# Mutating a minibinder against Lipoprotein

The target is Lipoprotein: MRLLLRIAATAPLLCMAISGCANGRERTDMNMQEAAVRADGILDAVLKEIEPEVQWTHGPTTTGTCDVTRRRAVMTIVSAERRGSFLGVVDRFWRKSGYRIKAVNNDEDVPAIFAQTKDGFGVTLIVGGEGQAFFEVDSPCVKKSEVADSTTRPNGPSYPGLENLPRPNVHSDFWSARAS

The starting design is a 70-residue minibinder: MSEEFKKLLEIALKEMEERGIDVEKVKKIAEESENPKEAITNILLYLFQNYKAKDIIYVYFMFTDWLRSQ

This is the structural model for those sequences.
């Protein structure tokens, strides 16, 4: 007679705290409006770090099934010569802020940085060939809610209700400088 | 536009369509562009303004990989 004890004695810890959505996939402590405010704070912080100051405007806010996205377009022209310095400031700041850098593309024409905050927000910088820097913050999956427009005032030109933002139109002696 | 870029764009448009991107808008941007670098740059800026970065990252790397190979 073989008595087969197949009771795996690795006690699942009898902590009942592991049940349900405590694993953080769906944030039950946050809705889309709260996530949008958090995203605005992330954008405020990185834009404040950039010196000399750049001018920016709001881009579109969009919502998905369970997330919200805030965007800002830099209206200061970032020249090809200054592009590396601009990306370097943001890369250093996001690393110092404890963000995980997911990818850095040092592409000569359309460089980008993709990062994630500790609490699961996706954070992206892309710089286009006409000197436009664009920031995007994506929330994790959160509770659905209405989302109000950001209350942060732009320090640059404003385009309320405009879906397609103009190209950068603000010159900076530092950021728009060319090496020719 | 080079035949090599036209083939890249055809593949990228299929990927975009499968992801629910408005490919008619992207085609128009490409048609209005004078060269592949301008087309890619303008398409990517349109995409980042209108779609989530996580939904377009594959196309972004497809385009930037192509640019780097030139």
């Amino acid at each position: 007679m073989r008595l087969l004890l197949r009771i795996a004695a690795t006690a699942p810890l009898l902590c009942m705290a592991i049940s349900g959505c405590a694993n953080g996939r769906e944030r039950t402590d946050m809705n889309m409006q709260e996530a949008a405010v958090r995203a605005d704070g992330i954008l405020d912080a990185v834009l404040k770090e950039i010196e000399p100051e750049v001018q920016w405007t709001h881009g579109p806010t969009t919502t998905g099934t369970c997330d919200v996205t805030r965007r800002r377009a830099v209206m200061t022209i970032v020249s090809a010569e200054r592009r590396g310095s601009f990306l370097g400031v943001v890369d250093r700041f996001w690393r110092k802020s404890g963000y995980r850098i997911k990818a850095v593309n040092n592409d000569e024409d359309v460089p980008a940085i993709f990062a994630q905050t500790k609490d699961g927000f996706g954070v992206t910088l892309i710089v286009g060939g006409e000197g436009q820097a664009f920031f995007e913050v994506d929330s994790p999956c959160v509770k659905k809610s209405e989302v109000a427009d950001s209350t942060t005032r732009p320090n640059g030109p404003s385009y309320p209700g405009l879906e397609n933002l103009p190209r950068p139109n603000v010159h900076s002696d530092f950021w728009s400088a060319r090496a020719s | 536009m080079s035949e090599e870029f036209k083939k890249l764009l055809e593949i990228a448009l299929k990927e975009m369509e499968e992801r629910g991107i408005d490919v008619e808008k992207v085609k128009k941007i490409a048609e209005e562009s004078e060269n592949p670098k301008e087309a890619i740059t303008n398409i990517l800026l349109y995409l980042f303004q209108n779609y989530k970065a996580k939904d377009i990252i594959y196309v972004y790397f497809m385009f930037t990989d192509w640019l780097r190979s030139q």

Every structure here is computed, and every verdict on binding is a prediction drawn from the modelled interface rather than a measurement.

## R19Y and T41L

Binder Arg19, in helix 1, has no steady target contact, while Thr41 in helix 3 only grazes the target's Val110 and Gly128–Glu130 loop. The pair brings a predicted gain and becomes the working design. Leu41 packs against Val110, and Tyr19 stays clear. Nearby, binder Leu45 and Gln49 pick up the target's Leu165 and Pro166. Better hydrophobic packing along helix 3 is a plausible cause, though neither mutation is isolated.

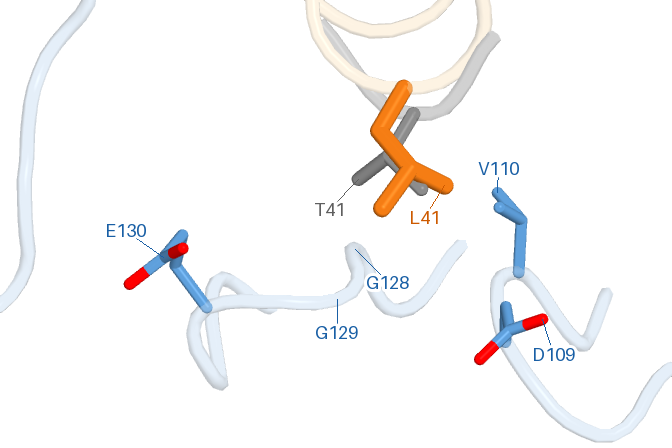
T41L near target Val110 and Gly128–Glu130, with the old side chain gray, the new one orange and target residues blue. The close-ups each come from a single predicted structure, whose polar contacts are dashed; some don't hold up in repeat predictions, and the text doesn't count them.

## E18W and N42F

Binder Glu18 makes no lasting contact, and Asn42 in helix 3 hydrogen-bonds to target Arg167. The modelled interface deteriorates sharply. The variant cannot be placed reliably on the target, so we cannot tell whether the lost hydrogen bond or either new ring is responsible.

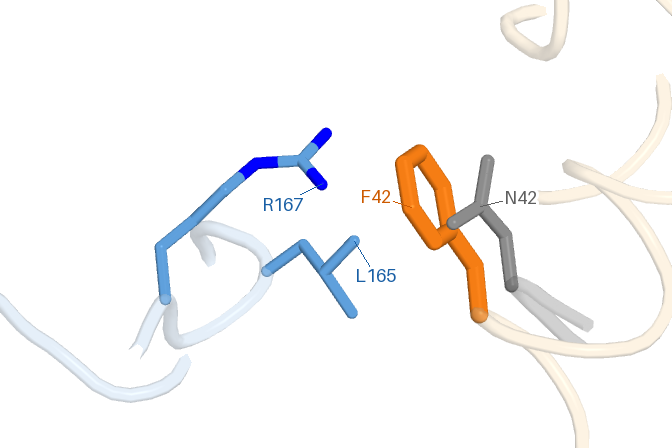
N42F beside target Leu165 and Arg167.

## F48K and A53E

Binder Phe48 lies against target Phe114 and Ile126, with a backbone hydrogen bond to Arg71. Ala53, opening helix 4, touches Phe114 and Thr124, and its backbone bonds to Glu136. A large predicted loss follows, with no dependable binding pose. Burying charges against this largely hydrophobic strand surface is probably costly.

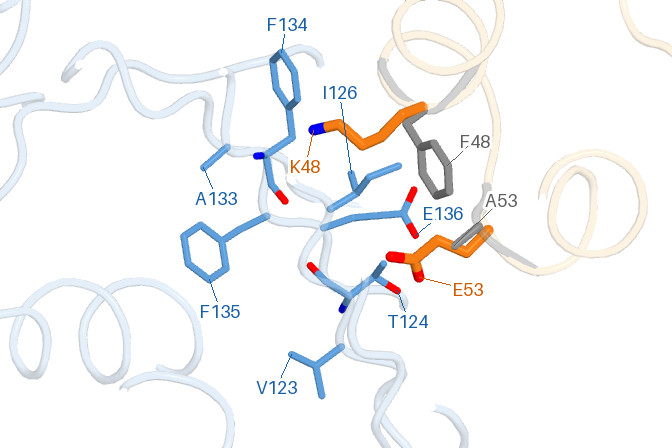
F48K and A53E near target Thr124, Ile126, Phe134 and Glu136, with the variant laid onto the earlier design's pose.

## Q49M and K54Q

Binder Gln49 rests on target Phe134 and Pro166, while Lys54 only brushes Asp67 and Asp138. The modelled interface improves, and both mutations join the working design.

The binder shifts position. Met49 packs on Pro60 and Phe134 and makes a backbone hydrogen bond to Arg71. Gln54 lies against Gly122 and hydrogen-bonds to Lys102, Thr124 and the Ala115 backbone. Either could help: methionine suits a nonpolar patch, and an amide can both donate and accept hydrogen bonds.

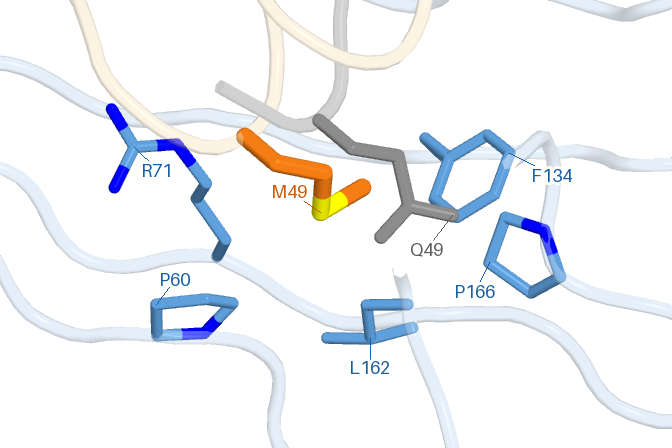
Q49M among target Pro60, Arg71, Phe134 and Pro166.

## A53R and D55E

Binder Ala53 sits on target Thr124, and Asp55 has no regular partner. This variant gives a large predicted loss. Arg53 keeps the backbone bond to Glu136 and reaches Gly122 and the backbones of Ala115 and Val123, while Glu55 remains free. Despite the added hydrogen bonds, I suspect arginine is too big for this spot.

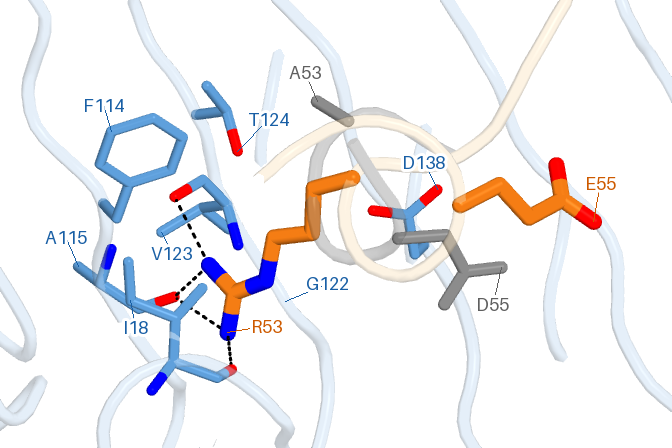
A53R and D55E, with target Ala115, Gly122, Val123 and Thr124.

## F48H and M49I

Binder Phe48 now covers target Ile126, Phe134 and Glu136, and Met49 covers Pro60 and Phe134. Changing both yields a predicted loss. His48 keeps Phe134 and the backbone bond to Arg71 but gives up its other packing. Ile49 trades all of methionine's contacts for Leu165. A more polar ring and a shorter, branched chain probably cover this surface less well.

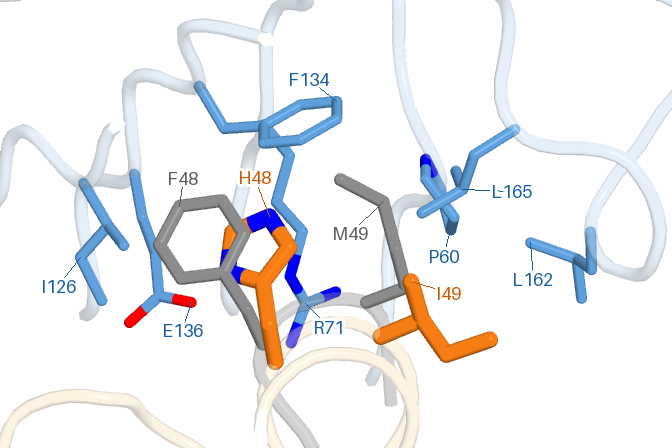
F48H and M49I near target Pro60, Arg71, Ile126, Phe134 and Leu165.

## D55F and Y60L

Binder Asp55 is unengaged, whereas Tyr60 in helix 4 packs on target Asn105, Val110, Ala112 and Phe114. It also hydrogen-bonds to Asn105 and the backbones of Val110 and Ala112. The modelled interface deteriorates. Leu60 retains most of the packing but none of those bonds, and binder Thr64 loses its bond to Asn105. Since Phe55 finds no partner, the missing tyrosine is the likelier explanation.

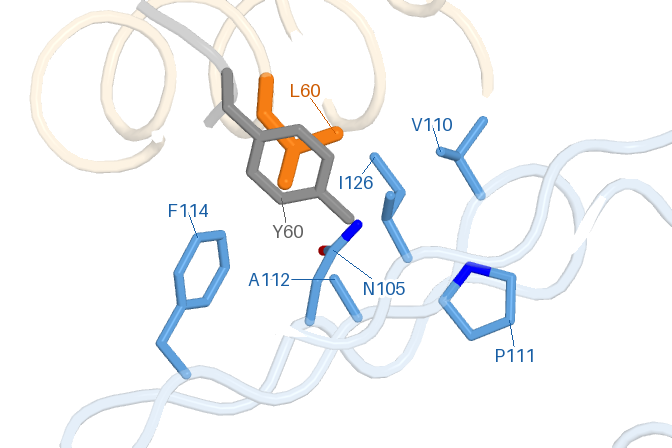
Y60L against target Asn105, Val110, Ala112 and Phe114.

## L45Y and A53L

Binder Leu45 in helix 3 touches target Phe134 and Leu165, and Ala53 touches Thr124. Together the mutations produce a large predicted loss.

The binder moves. Tyr45 adds packing on Gln132 and Arg167 and bonds to the Leu165 and Pro166 backbones. Leu53 leaves Thr124 for the target's Ile18 and Phe114, and binder Tyr60 loses its packing on Ala112. Bulk at position 53 may be dislodging helix 4, although this pair alone cannot establish that.

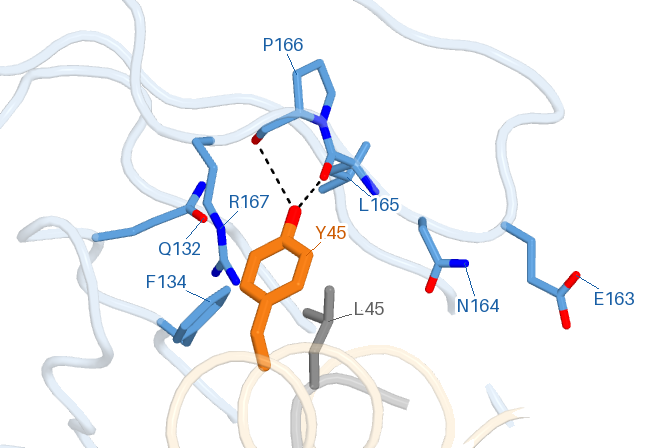
L45Y beside target Gln132, Phe134 and Leu165–Arg167.

## M49E

Binder Met49 packs on target Pro60 and Phe134. Glutamate here gives a predicted loss. It preserves the Pro60 contact and the backbone bond to Arg71 but lets go of Phe134. As a single mutation, this is good evidence for methionine, probably because a carboxylate is a poor partner for that ring.

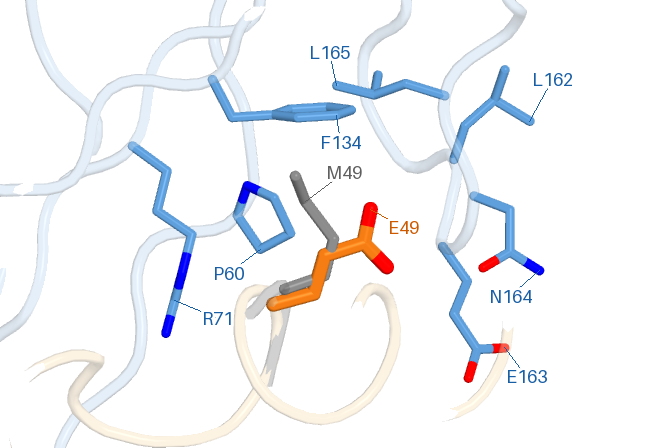
M49E near target Pro60, Arg71 and Phe134.

## A53Y and Y58L

Binder Ala53 lies on target Thr124, while Tyr58, further along helix 4, has no consistent contact. The modelled interface deteriorates badly. Tyr53 exchanges Thr124 for Phe114 and a hydrogen bond to Lys102, and Leu58 stays unengaged. Charged, aliphatic and aromatic replacements for Ala53 have now all accompanied large losses, which points to size as the problem.

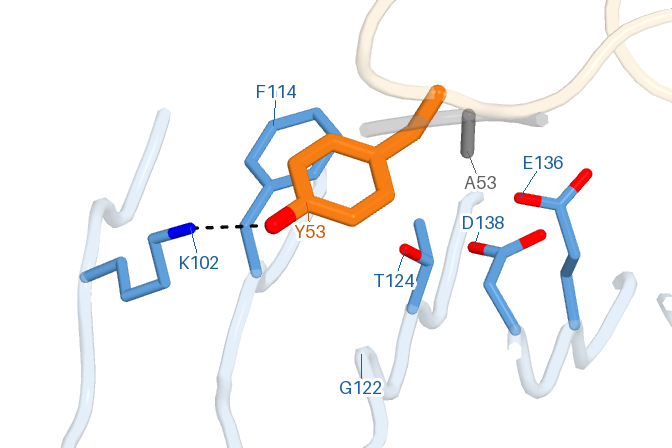
A53Y among target Lys102, Phe114, Thr124 and Glu136.

## N42D and D55E

In the current pose, neither Asn42 nor Asp55 of the binder holds a steady contact. The result is a predicted loss. Asp42 just skims target Leu165 and Glu55 gains nothing, so the contacts offer no clear explanation. D55E does less harm here than alongside A53R, which adds to the suspicion on arginine.

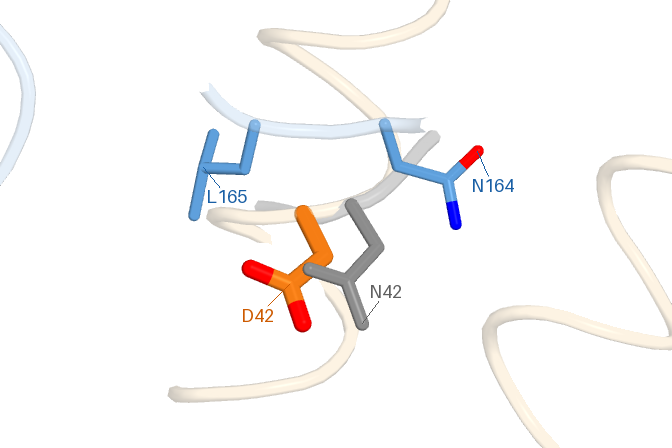
N42D near target Asn164 and Leu165.

## E15P and Y60T

Binder Glu15 in helix 1 is free of the target, while Tyr60 grips Asn105, Val110, Ala112 and Phe114. The predicted loss is large. Thr60 scarcely reaches Asn105 and Phe114, and binder Leu45 slips off Leu165. Threonine has a hydroxyl but apparently lacks the reach to use it. Pro15 makes no contact, though it could contribute by disrupting its helix.

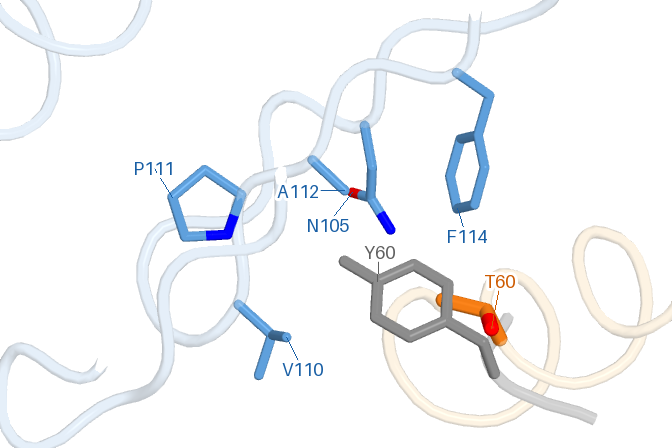
Y60T with target Asn105, Val110, Ala112 and Phe114.

## N50E and Q54R

Binder Asn50 lightly touches target Thr62 and Arg71, and Gln54 bonds to Lys102, Thr124 and the Ala115 backbone. The modelled interface deteriorates. Glu50 remains marginal, while Arg54 swaps glutamine's bonds for salt bridges to Asp67 and Asp138. Those charge pairs may be worth less than the hydrogen bonds they replace.

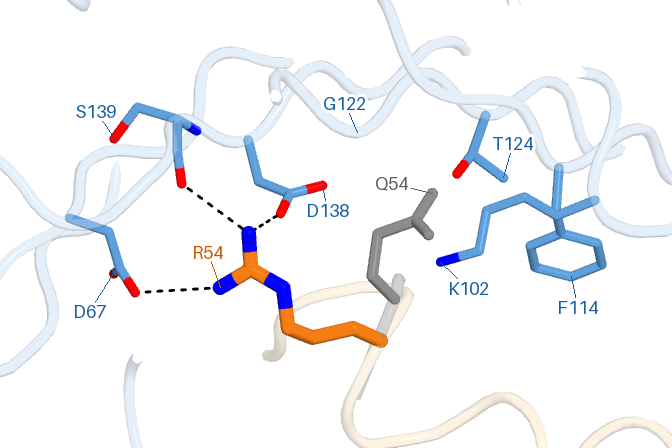
Q54R near target Asp67, Lys102, Thr124 and Asp138.

## Q54K and F61L

Binder Gln54 has the same hydrogen-bond network, and Phe61 packs on target Ala103 and Asn105. This pair also comes with a predicted loss. Lys54 returns to brushing Asp67 and Asp138, and Leu61 leaves both its partners for the target's Leu5. Either change could matter, but both basic residues at position 54 forfeit glutamine's network.

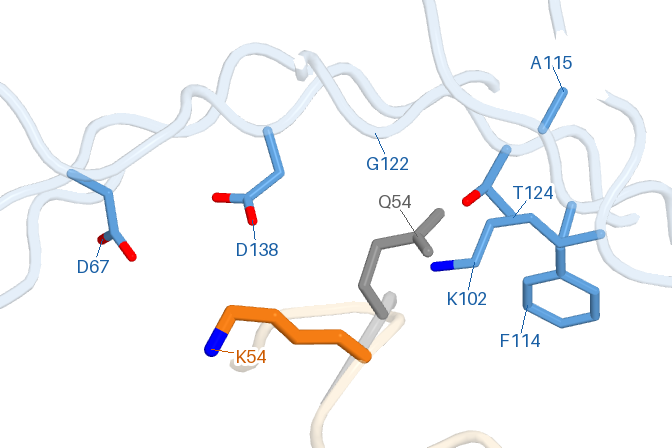
Q54K near target Asp67, Lys102, Thr124 and Asp138.

## Y19E and L44Y

Binder Tyr19 stays off the target, and Leu44 in helix 3 packs on Val110. The modelled interface is essentially unchanged, so the working design stands. Tyr44 keeps the Val110 contact, Glu19 makes none, and binder Thr64 loses its bond to Asn105. Both positions seem tolerant, which suggests that T41L mattered more than R19Y earlier.

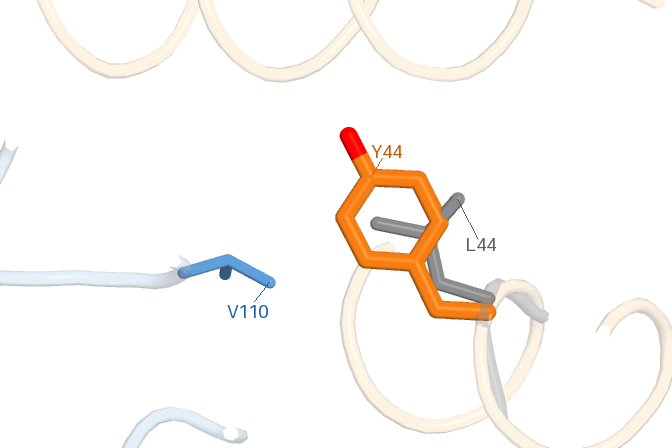
L44Y against target Val110.

## L45Y

Binder Leu45, packed on target Phe134 and Leu165, is now mutated alone. The modelled interface improves, and this becomes the working design. Tyr45 keeps Phe134, packs on Asn164 and hydrogen-bonds to the Leu165 backbone, probably tying down that loop while still covering the nonpolar surface. The earlier large loss with L45Y therefore traces to A53L, alone or in combination.

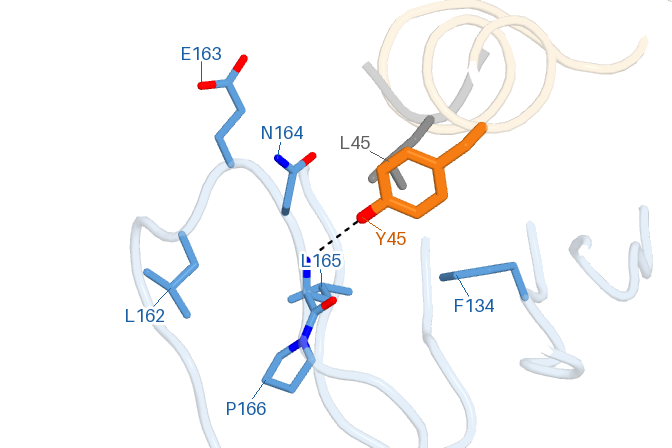
L45Y beside target Phe134, Asn164 and Leu165.

## What this target wants

The best design carries R19Y, T41L, L45Y, Q49M and K54Q, a large predicted gain over the start with a confidently modelled interface: MSEEFKKLLEIALKEMEEYGIDVEKVKKIAEESENPKEAILNILYYLFMNYKAQDIIYVYFMFTDWLRSQ

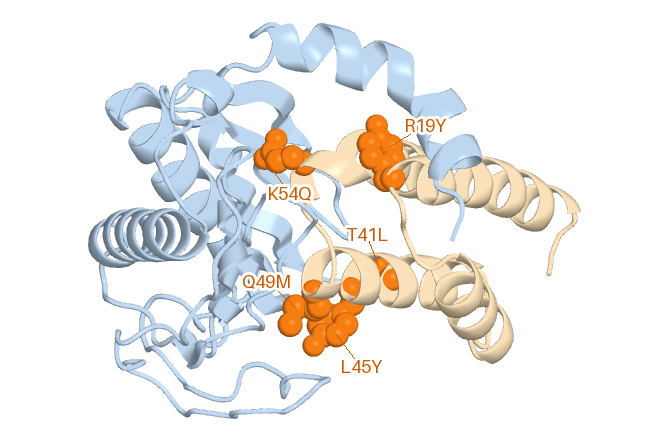
The final complex, with the target pale blue, the binder pale orange and side chains that differ from the start as orange spheres.

The predictions favor hydrophobic side chains along binder helix 3: Phe48 over target Ile126 and Phe134, Met49 against Pro60 and Phe134, and probably leucine at 41. Tyrosine at 45 adds a hydrogen bond to the target's Leu165 backbone. Binder residues 48, 49 and 51 also make backbone hydrogen bonds to Arg71.

In helix 4, they favor a small alanine at 53 against target Thr124, and glutamine at 54 to bond with Lys102, Thr124 and Ala115. Tyrosine at 60 supplies both ring and hydroxyl for the site around Asn105, Val110 and Ala112, with binder Phe61 alongside. Binder Lys37, Lys52 and Arg68 form salt bridges to target Asp109, Asp67 and Asp107, though their value is untested.

The modelled results argue against bulk at 53, charged or polar replacements at 48 and 49, basic residues at 54 and smaller side chains at 60. Most of that evidence comes from paired mutations, and only the preferences for Tyr45 over leucine and Met49 over glutamate rest on single changes.